Nanobody substitutions against dihydroneopterin aldolase

The target is 7,8-dihydroneopterin aldolase from Rhodobium, an enzyme of folate biosynthesis.

Target sequence: MADRIVLKNIVVHAFHGVHAEEARLGQRFEFDVACVTDTRDAGTSDDYSRALCYESLFRTVEDVATGSRYHLLEALAETVAARILERFETVSAVDITVRKPQAPIAGMFDFVAVEIFRERQ

Starting nanobody: QVQLQESGGGLVQAGGSLRLSCAASGNTFGIWYMGWYRQAPGKERELVAGIYLKGDSGYADSVKGRFTISRDNAKNTVYLQMNSLKPEDTAVYYCAVSALVPGRPYESEEYWGQGTQVTVSS

Co-folded model of the target and the binder:
Amino acid sequence: MADRIVLKNIVVHAFHGVHAEEARLGQRFEFDVACVTDTRDAGTSDDYSRALCYESLFRTVEDVATGSRYHLLEALAETVAARILERFETVSAVDITVRKPQAPIAGMFDFVAVEIFRERQ
Amino acid sequence: QVQLQESGGGLVQAGGSLRLSCAASGNTFGIWYMGWYRQAPGKERELVAGIYLKGDSGYADSVKGRFTISRDNAKNTVYLQMNSLKPEDTAVYYCAVSALVPGRPYESEEYWGQGTQVTVSS
Repeated sequence: MADRIVLKNIVVHAFHGVHAEEARLGQRFEFDVACVTDTRDAGTSDDYSRALCYESLFRTVEDVATGSRYHLLEALAETVAARILERFETVSAVDITVRKPQAPIAGMFDFVAVEIFRERQ
Repeated sequence: QVQLQESGGGLVQAGGSLRLSCAASGNTFGIWYMGWYRQAPGKERELVAGIYLKGDSGYADSVKGRFTISRDNAKNTVYLQMNSLKPEDTAVYYCAVSALVPGRPYESEEYWGQGTQVTVSS
């Protein structure tokens, strides 16, 4: 199994969705991000400057989630994955989960989610 | 096919409190959003607060910190607790719900109550 840097449960208030109510009120969205990257150099040197900056990774997700409005969780997830691969050269692949706890379904459940895996091309 | 009944309006002095209730009846399967709106004389109707089926909620800036929306899903009822009322809160308050259209998950039908008057005197 390759090394990974993981951010779990990044919480963003955003306005994604197809319904007018969602665009007006917004809701909680949750992101899990796992970046495949070699951590050995940072780990053996204890040199922060050699590590994938998880603050920059967090900011990247937050910027995508709040910078535009998407109708589909799939589109949001694709955009997050593409932006991470674009900004972080040392990341060879990324796992993205986007959760929508308040998805407009008349029933009780924890959340609807989209899970994707994307490799650098 | 959804009927809404508001209650709890009235006359109150500035600084006072009121609690509005709105009960939904009829074909309530599919309701995923309930909200409170208000319209003052000569003004457009505006959102006051909204709440999703699972409890996440939002408020207009003018009422944040003073009003609280809640819902009881077993009773299909939404509430608006209005504290620290001001004369500018005077309006007709409307309950509204959005229900999913069977077979069309991206479409909702909107249902409105008849409204209840809230008057805040100085």

The site spans two stretches of the target: Val18 to Gln27, which includes a short helix, and the loop from Pro101 to Phe109. Both chains are numbered sequentially, without antibody conventions. All structures and binding changes here come from computation, not laboratory measurement.

1. Changing tyrosine 52 to glutamine, aspartate 56 to threonine and leucine 100 to tryptophan gives much weaker predicted binding. In the starting design, CDR2's Tyr52 and Asp56 engage the target's Leu25 to Arg28 and Gln102, while CDR3's Leu100 rests against target Ile105. The variant cannot be placed reliably, so the cause stays unresolved.

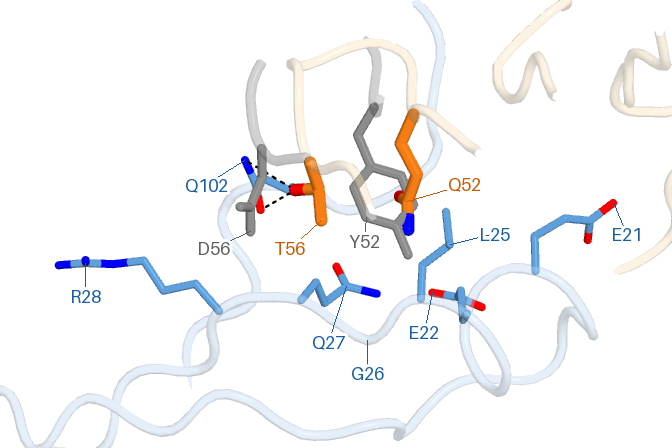
Substitutions to Gln52 and Thr56 near target Leu25, Gln27 and Gln102, with old side chains gray, new ones orange and target residues blue. Dashes in these pictures mark polar contacts in a single prediction; a bond that most other predictions lack is treated as absent in the text.

2. With lysine 54 to leucine and arginine 104 to histidine, the nanobody is predicted to bind more tightly and becomes the best design so far. In CDR2, Lys54 hydrogen-bonded to the target backbone at Pro101, Phe109 and Asp110; leucine instead lies against Met108 and Phe109. Hydrophobic burial plausibly explains the gain, since CDR3 position 104 makes no lasting contact either way, but neither substitution is tested alone.

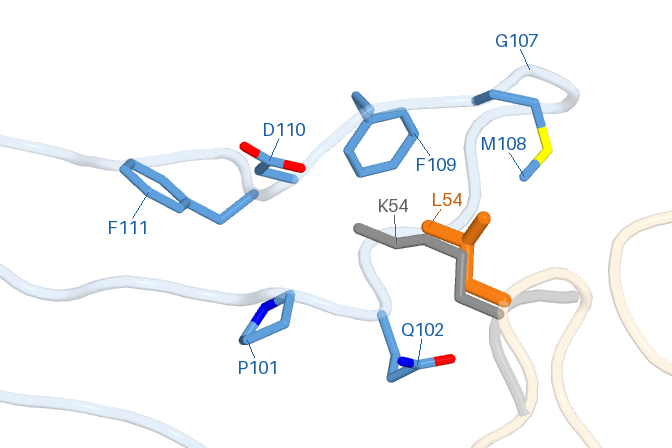
Lysine 54 to leucine, with target Pro101, Met108 and Phe109.

3. Leucine 100 to alanine sends predicted binding down. The remaining methyl group loses the contact with target Ile105 and only grazes Pro104. Despite new contacts elsewhere, the nanobody's Trp32 also leaves target Glu22. Alanine is probably too short here.

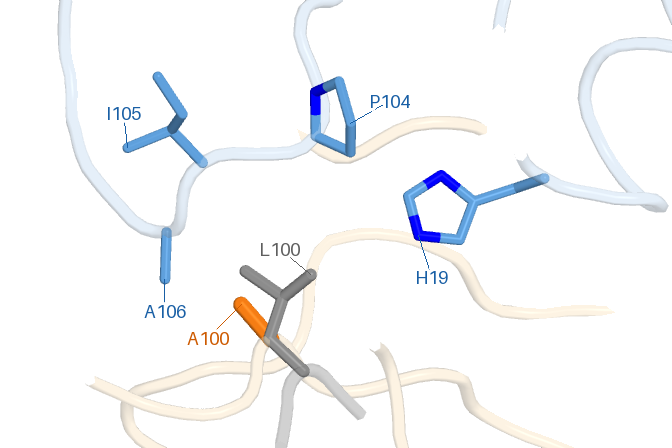
Leucine 100 to alanine, with target Pro104 and Ile105.

4. Computed binding weakens for leucine 54 to glutamine, leucine 100 to proline and serine 108 to proline. Gln54 gains hydrogen bonds to the target backbone at Ile105 and Gly107 but leaves Met108. In CDR3, Pro100 meets target Pro104 instead of Ile105, and Pro108 cannot keep serine's hydrogen bond to target His19. Any of these losses could matter.

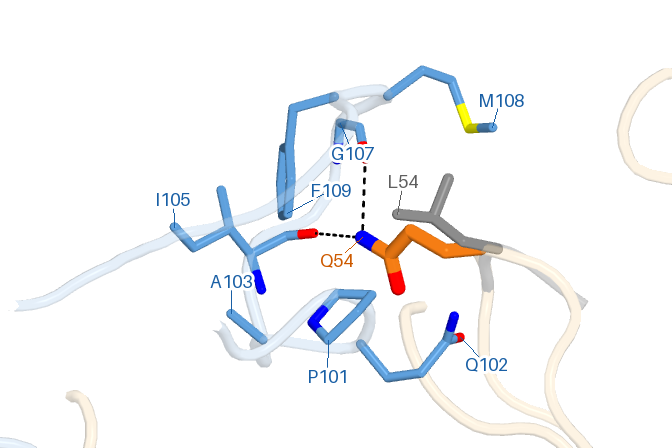
Leucine 54 to glutamine, with target Ile105, Gly107, Met108 and Phe109.

5. Glycine 30 to aspartate yields a variant predicted to bind about as tightly as the best design so far, and it is not kept. Both residues at this CDR1 position merely brush target Ala106, so the charge presumably stays in solvent.

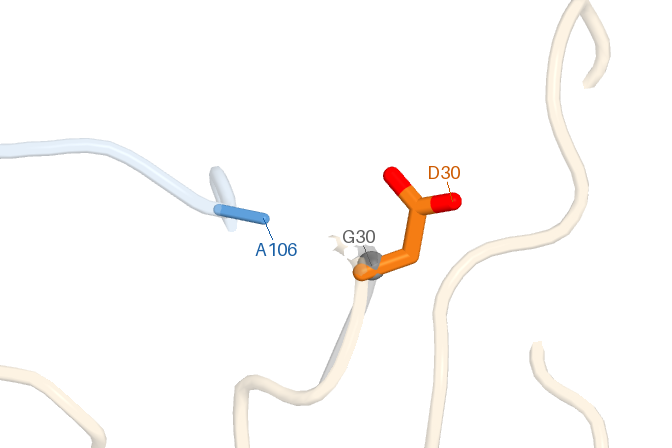
Glycine 30 to aspartate, with target Ala106.

6. For phenylalanine 29 to threonine, tyrosine 33 to tryptophan and tyrosine 52 to arginine, predicted binding falls sharply. In CDR1, position 29 stays peripheral and Trp33 retains the contact with target Glu21. Arg52 keeps the hydrogen bond to the target's Gly26 backbone but gives up Leu25, a hydrophobic neighbor that may suit a ring better than a charged chain.

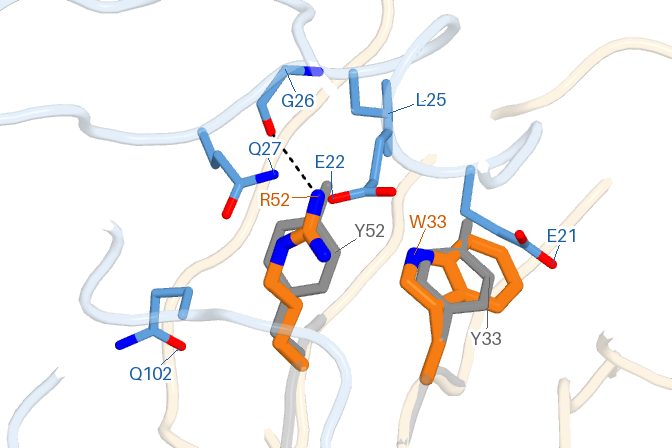
Substitutions to Arg52 and Trp33, with target Glu21, Leu25 and Gly26.

7. Tyrosine 52 to leucine with aspartate 56 to glycine leaves computed binding essentially unaltered, and neither is carried forward. Leu52 still covers target Leu25 and Gln102, though it loses Gln27 and the Gly26 hydrogen bond. Gly56 keeps a hydrogen bond to target Gln102 through its backbone. The tyrosine hydroxyl and aspartate side chain look dispensable, although small gains elsewhere may compensate.

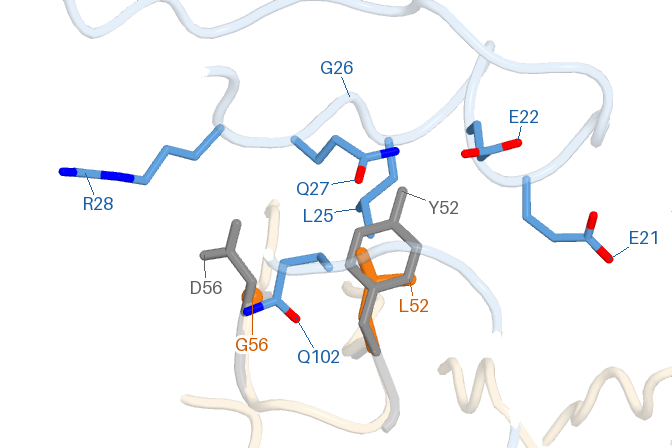
Substitutions to Leu52 and Gly56, with target Leu25, Gly26 and Gln102.

8. Leucine 53 to tyrosine makes a tighter predicted binder, now the best design so far. Both side chains at this CDR2 position lie against target Ala106 and Gly107. These small residues leave the backbone exposed, and a flat ring probably covers it better. Nearby, the nanobody's Tyr52 settles against target Gly26, while its Leu100 eases away from Ile105.

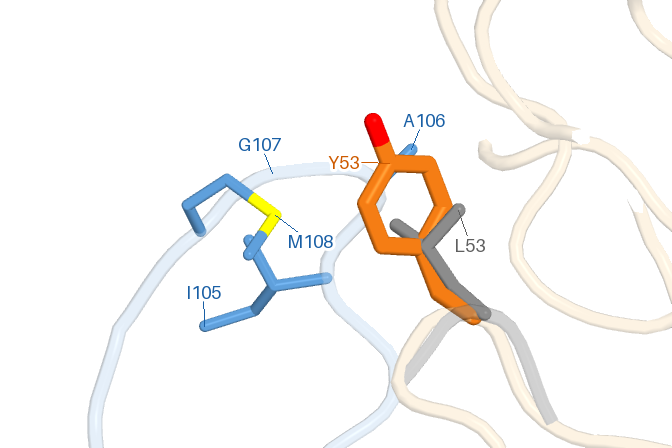
Leucine 53 to tyrosine, with target Ala106 and Gly107.

9. Glycine 55 to tyrosine moves predicted binding neither up nor down to any real degree, so glycine stays. Like glycine, the ring only skims target Gln102, suggesting that bulk at this CDR2 position finds little surface to use.

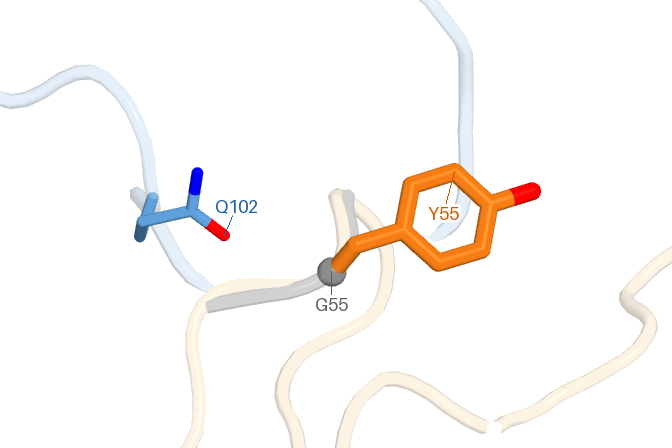
Glycine 55 to tyrosine, with target Gln102.

10. Computed binding is much weaker with tyrosine 53 to threonine. The short, branched side chain loses the close fit against target Ala106 and Gly107, leaving only glancing contacts along that loop. This supports the idea that position 53 needs a broad surface.

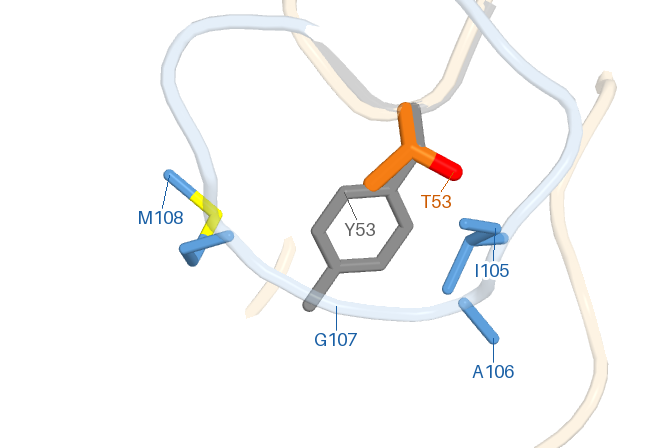
Tyrosine 53 to threonine, with target Ile105, Ala106 and Gly107.

11. Combining tyrosine 33 to phenylalanine, tyrosine 53 to tryptophan and leucine 100 to valine makes a far looser predicted binder. Phe33 keeps target Glu21 and adds Leu25, Trp53 keeps Ala106 and Gly107 and hydrogen-bonds to the Gly107 backbone, and Val100 only grazes target Pro104. The nanobody's Tyr52 does lose Leu25 and Gly26, but the contacts hardly explain so large a drop.

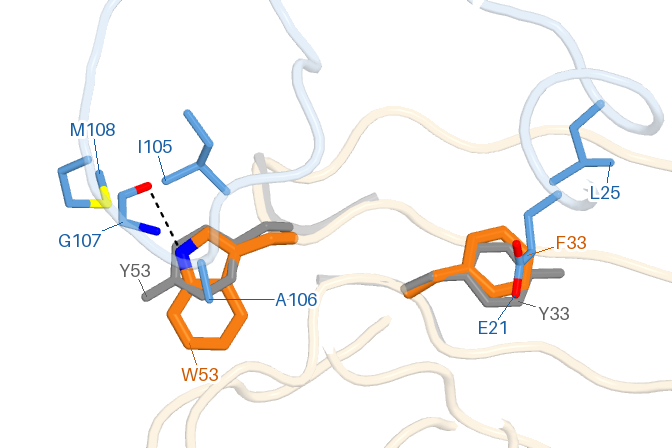
Substitutions to Trp53 and Phe33, with target Glu21, Leu25, Ala106 and Gly107.

12. With tyrosine 52 to histidine, leucine 54 to phenylalanine and glycine 55 to serine, predicted binding drops steeply. No dependable complex emerges. The substitutions alter both the ring over target Leu25 and the leucine against Met108 and Phe109, and their effects cannot be separated.

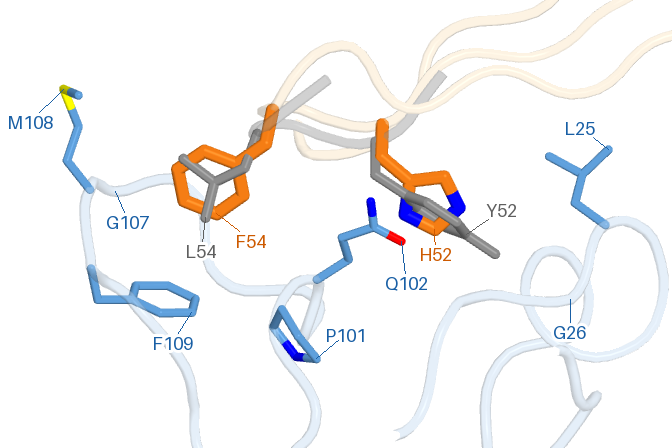
Substitutions to His52 and Phe54, with target Leu25, Met108 and Phe109.

13. Leucine 54 to glutamate with leucine 100 to methionine greatly weakens computed binding. Glu54 contacts target Gln102 and abandons Met108 and Phe109, as one might expect of a carboxylate beside hydrophobic side chains. Met100 is marginal, much as leucine had become, so position 54 is the likelier cause.

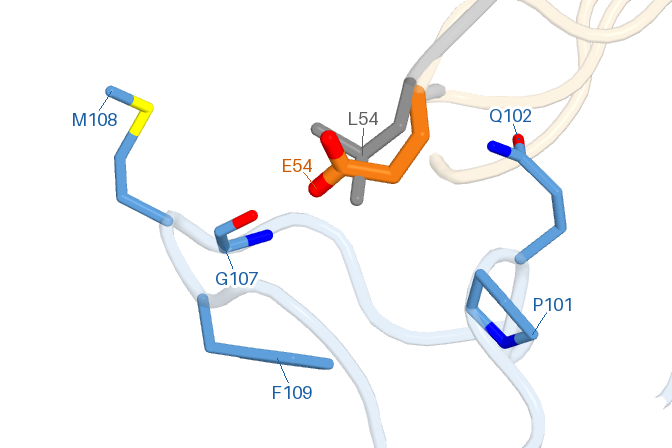
Leucine 54 to glutamate, with target Gln102, Met108 and Phe109.

14. The variant with glycine 50 to arginine, leucine 54 to isoleucine and tyrosine 106 to glutamine is predicted to bind far more loosely. Its placement is too uncertain to read contacts. Arginine might crowd target Leu25 beside CDR2, isoleucine reshapes the side chain that met Met108 and Phe109, and glutamine removes the CDR3 ring that lay against target Val18.

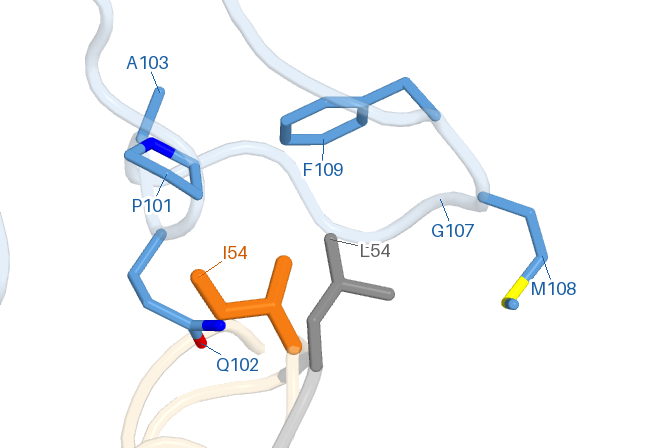
Leucine 54 to isoleucine, with the variant laid onto the earlier design's pose near target Met108 and Phe109.

15. Tyrosine 53 to aspartate takes predicted binding far down, and the model finds no convincing arrangement of the complex. A short, charged side chain presumably cannot replace the ring over target Ala106 and Gly107, and would be costly to bury there.

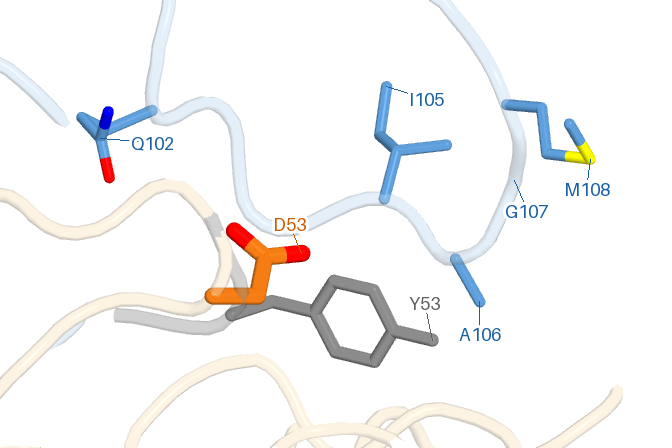
Tyrosine 53 to aspartate, with target Ala106 and Gly107.

16. Computed binding tightens with glycine 50 to alanine, tyrosine 52 to phenylalanine and aspartate 56 to asparagine, and all three are kept. Ala50 reaches target Leu25, which glycine only skimmed. Phe52 keeps Leu25 and Gln27 and trades Gly26 and Gln102 for Glu22. Asn56 takes over the hydrogen bond to the Gly26 backbone and adds Gln27 while holding Gln102. The nanobody's Tyr33 also gains a hydrogen bond to target Arg24, and its Glu110 no longer sits near the like-charged Glu21. The substitutions appear complementary, but none can be credited alone.

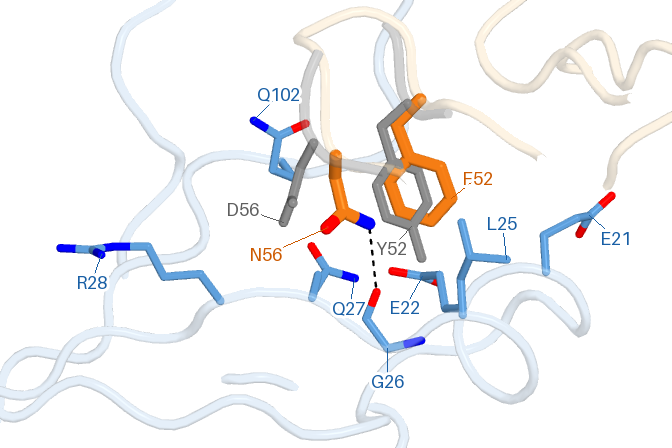
Substitutions to Phe52 and Asn56, with target Glu22, Leu25, Gly26, Gln27 and Gln102.

This last variant is the best overall, with a confidently modelled interface and much stronger predicted binding than the start. It carries Ala50, Phe52, Tyr53, Leu54, Asn56 and His104.

Final nanobody: QVQLQESGGGLVQAGGSLRLSCAASGNTFGIWYMGWYRQAPGKERELVAAIFYLGNSGYADSVKGRFTISRDNAKNTVYLQMNSLKPEDTAVYYCAVSALVPGHPYESEEYWGQGTQVTVSS

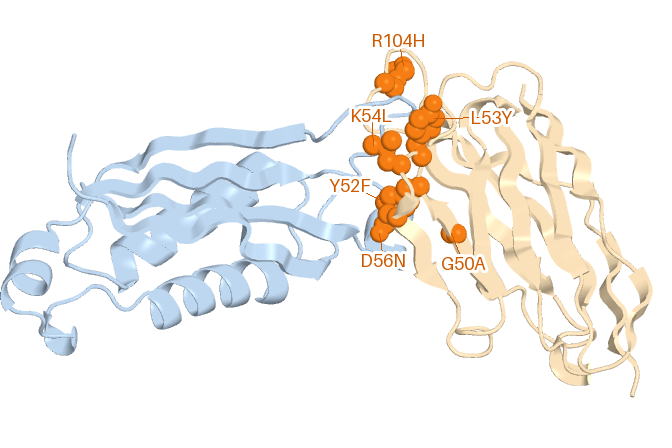
The final complex, with the target pale blue, the binder pale orange and side chains that differ from the start as orange spheres.

Against this target, the predictions favor a largely hydrophobic CDR2 bridging the two stretches of the site. The clearest preference is tyrosine at binder position 53, over target Ala106 and Gly107. Evidence from combined substitutions favors leucine at 54 against Met108 and Phe109, alanine at 50 and phenylalanine at 52 against Leu25, and asparagine at 56 to hydrogen-bond with the Gly26 backbone.

Around this core, the best model retains the nanobody's aromatic Trp32, Tyr33 and Tyr106 and its hydrogen-bonding Ser98 and Ser108, all facing the target between Val18 and Arg24. Binder positions 30 and 55 tolerate the substitutions tried without benefit. The predictions argue against short polar or charged residues at 53 and alanine in place of Leu100, and, less directly, against glutamine or glutamate at 54 and arginine at 50 or 52.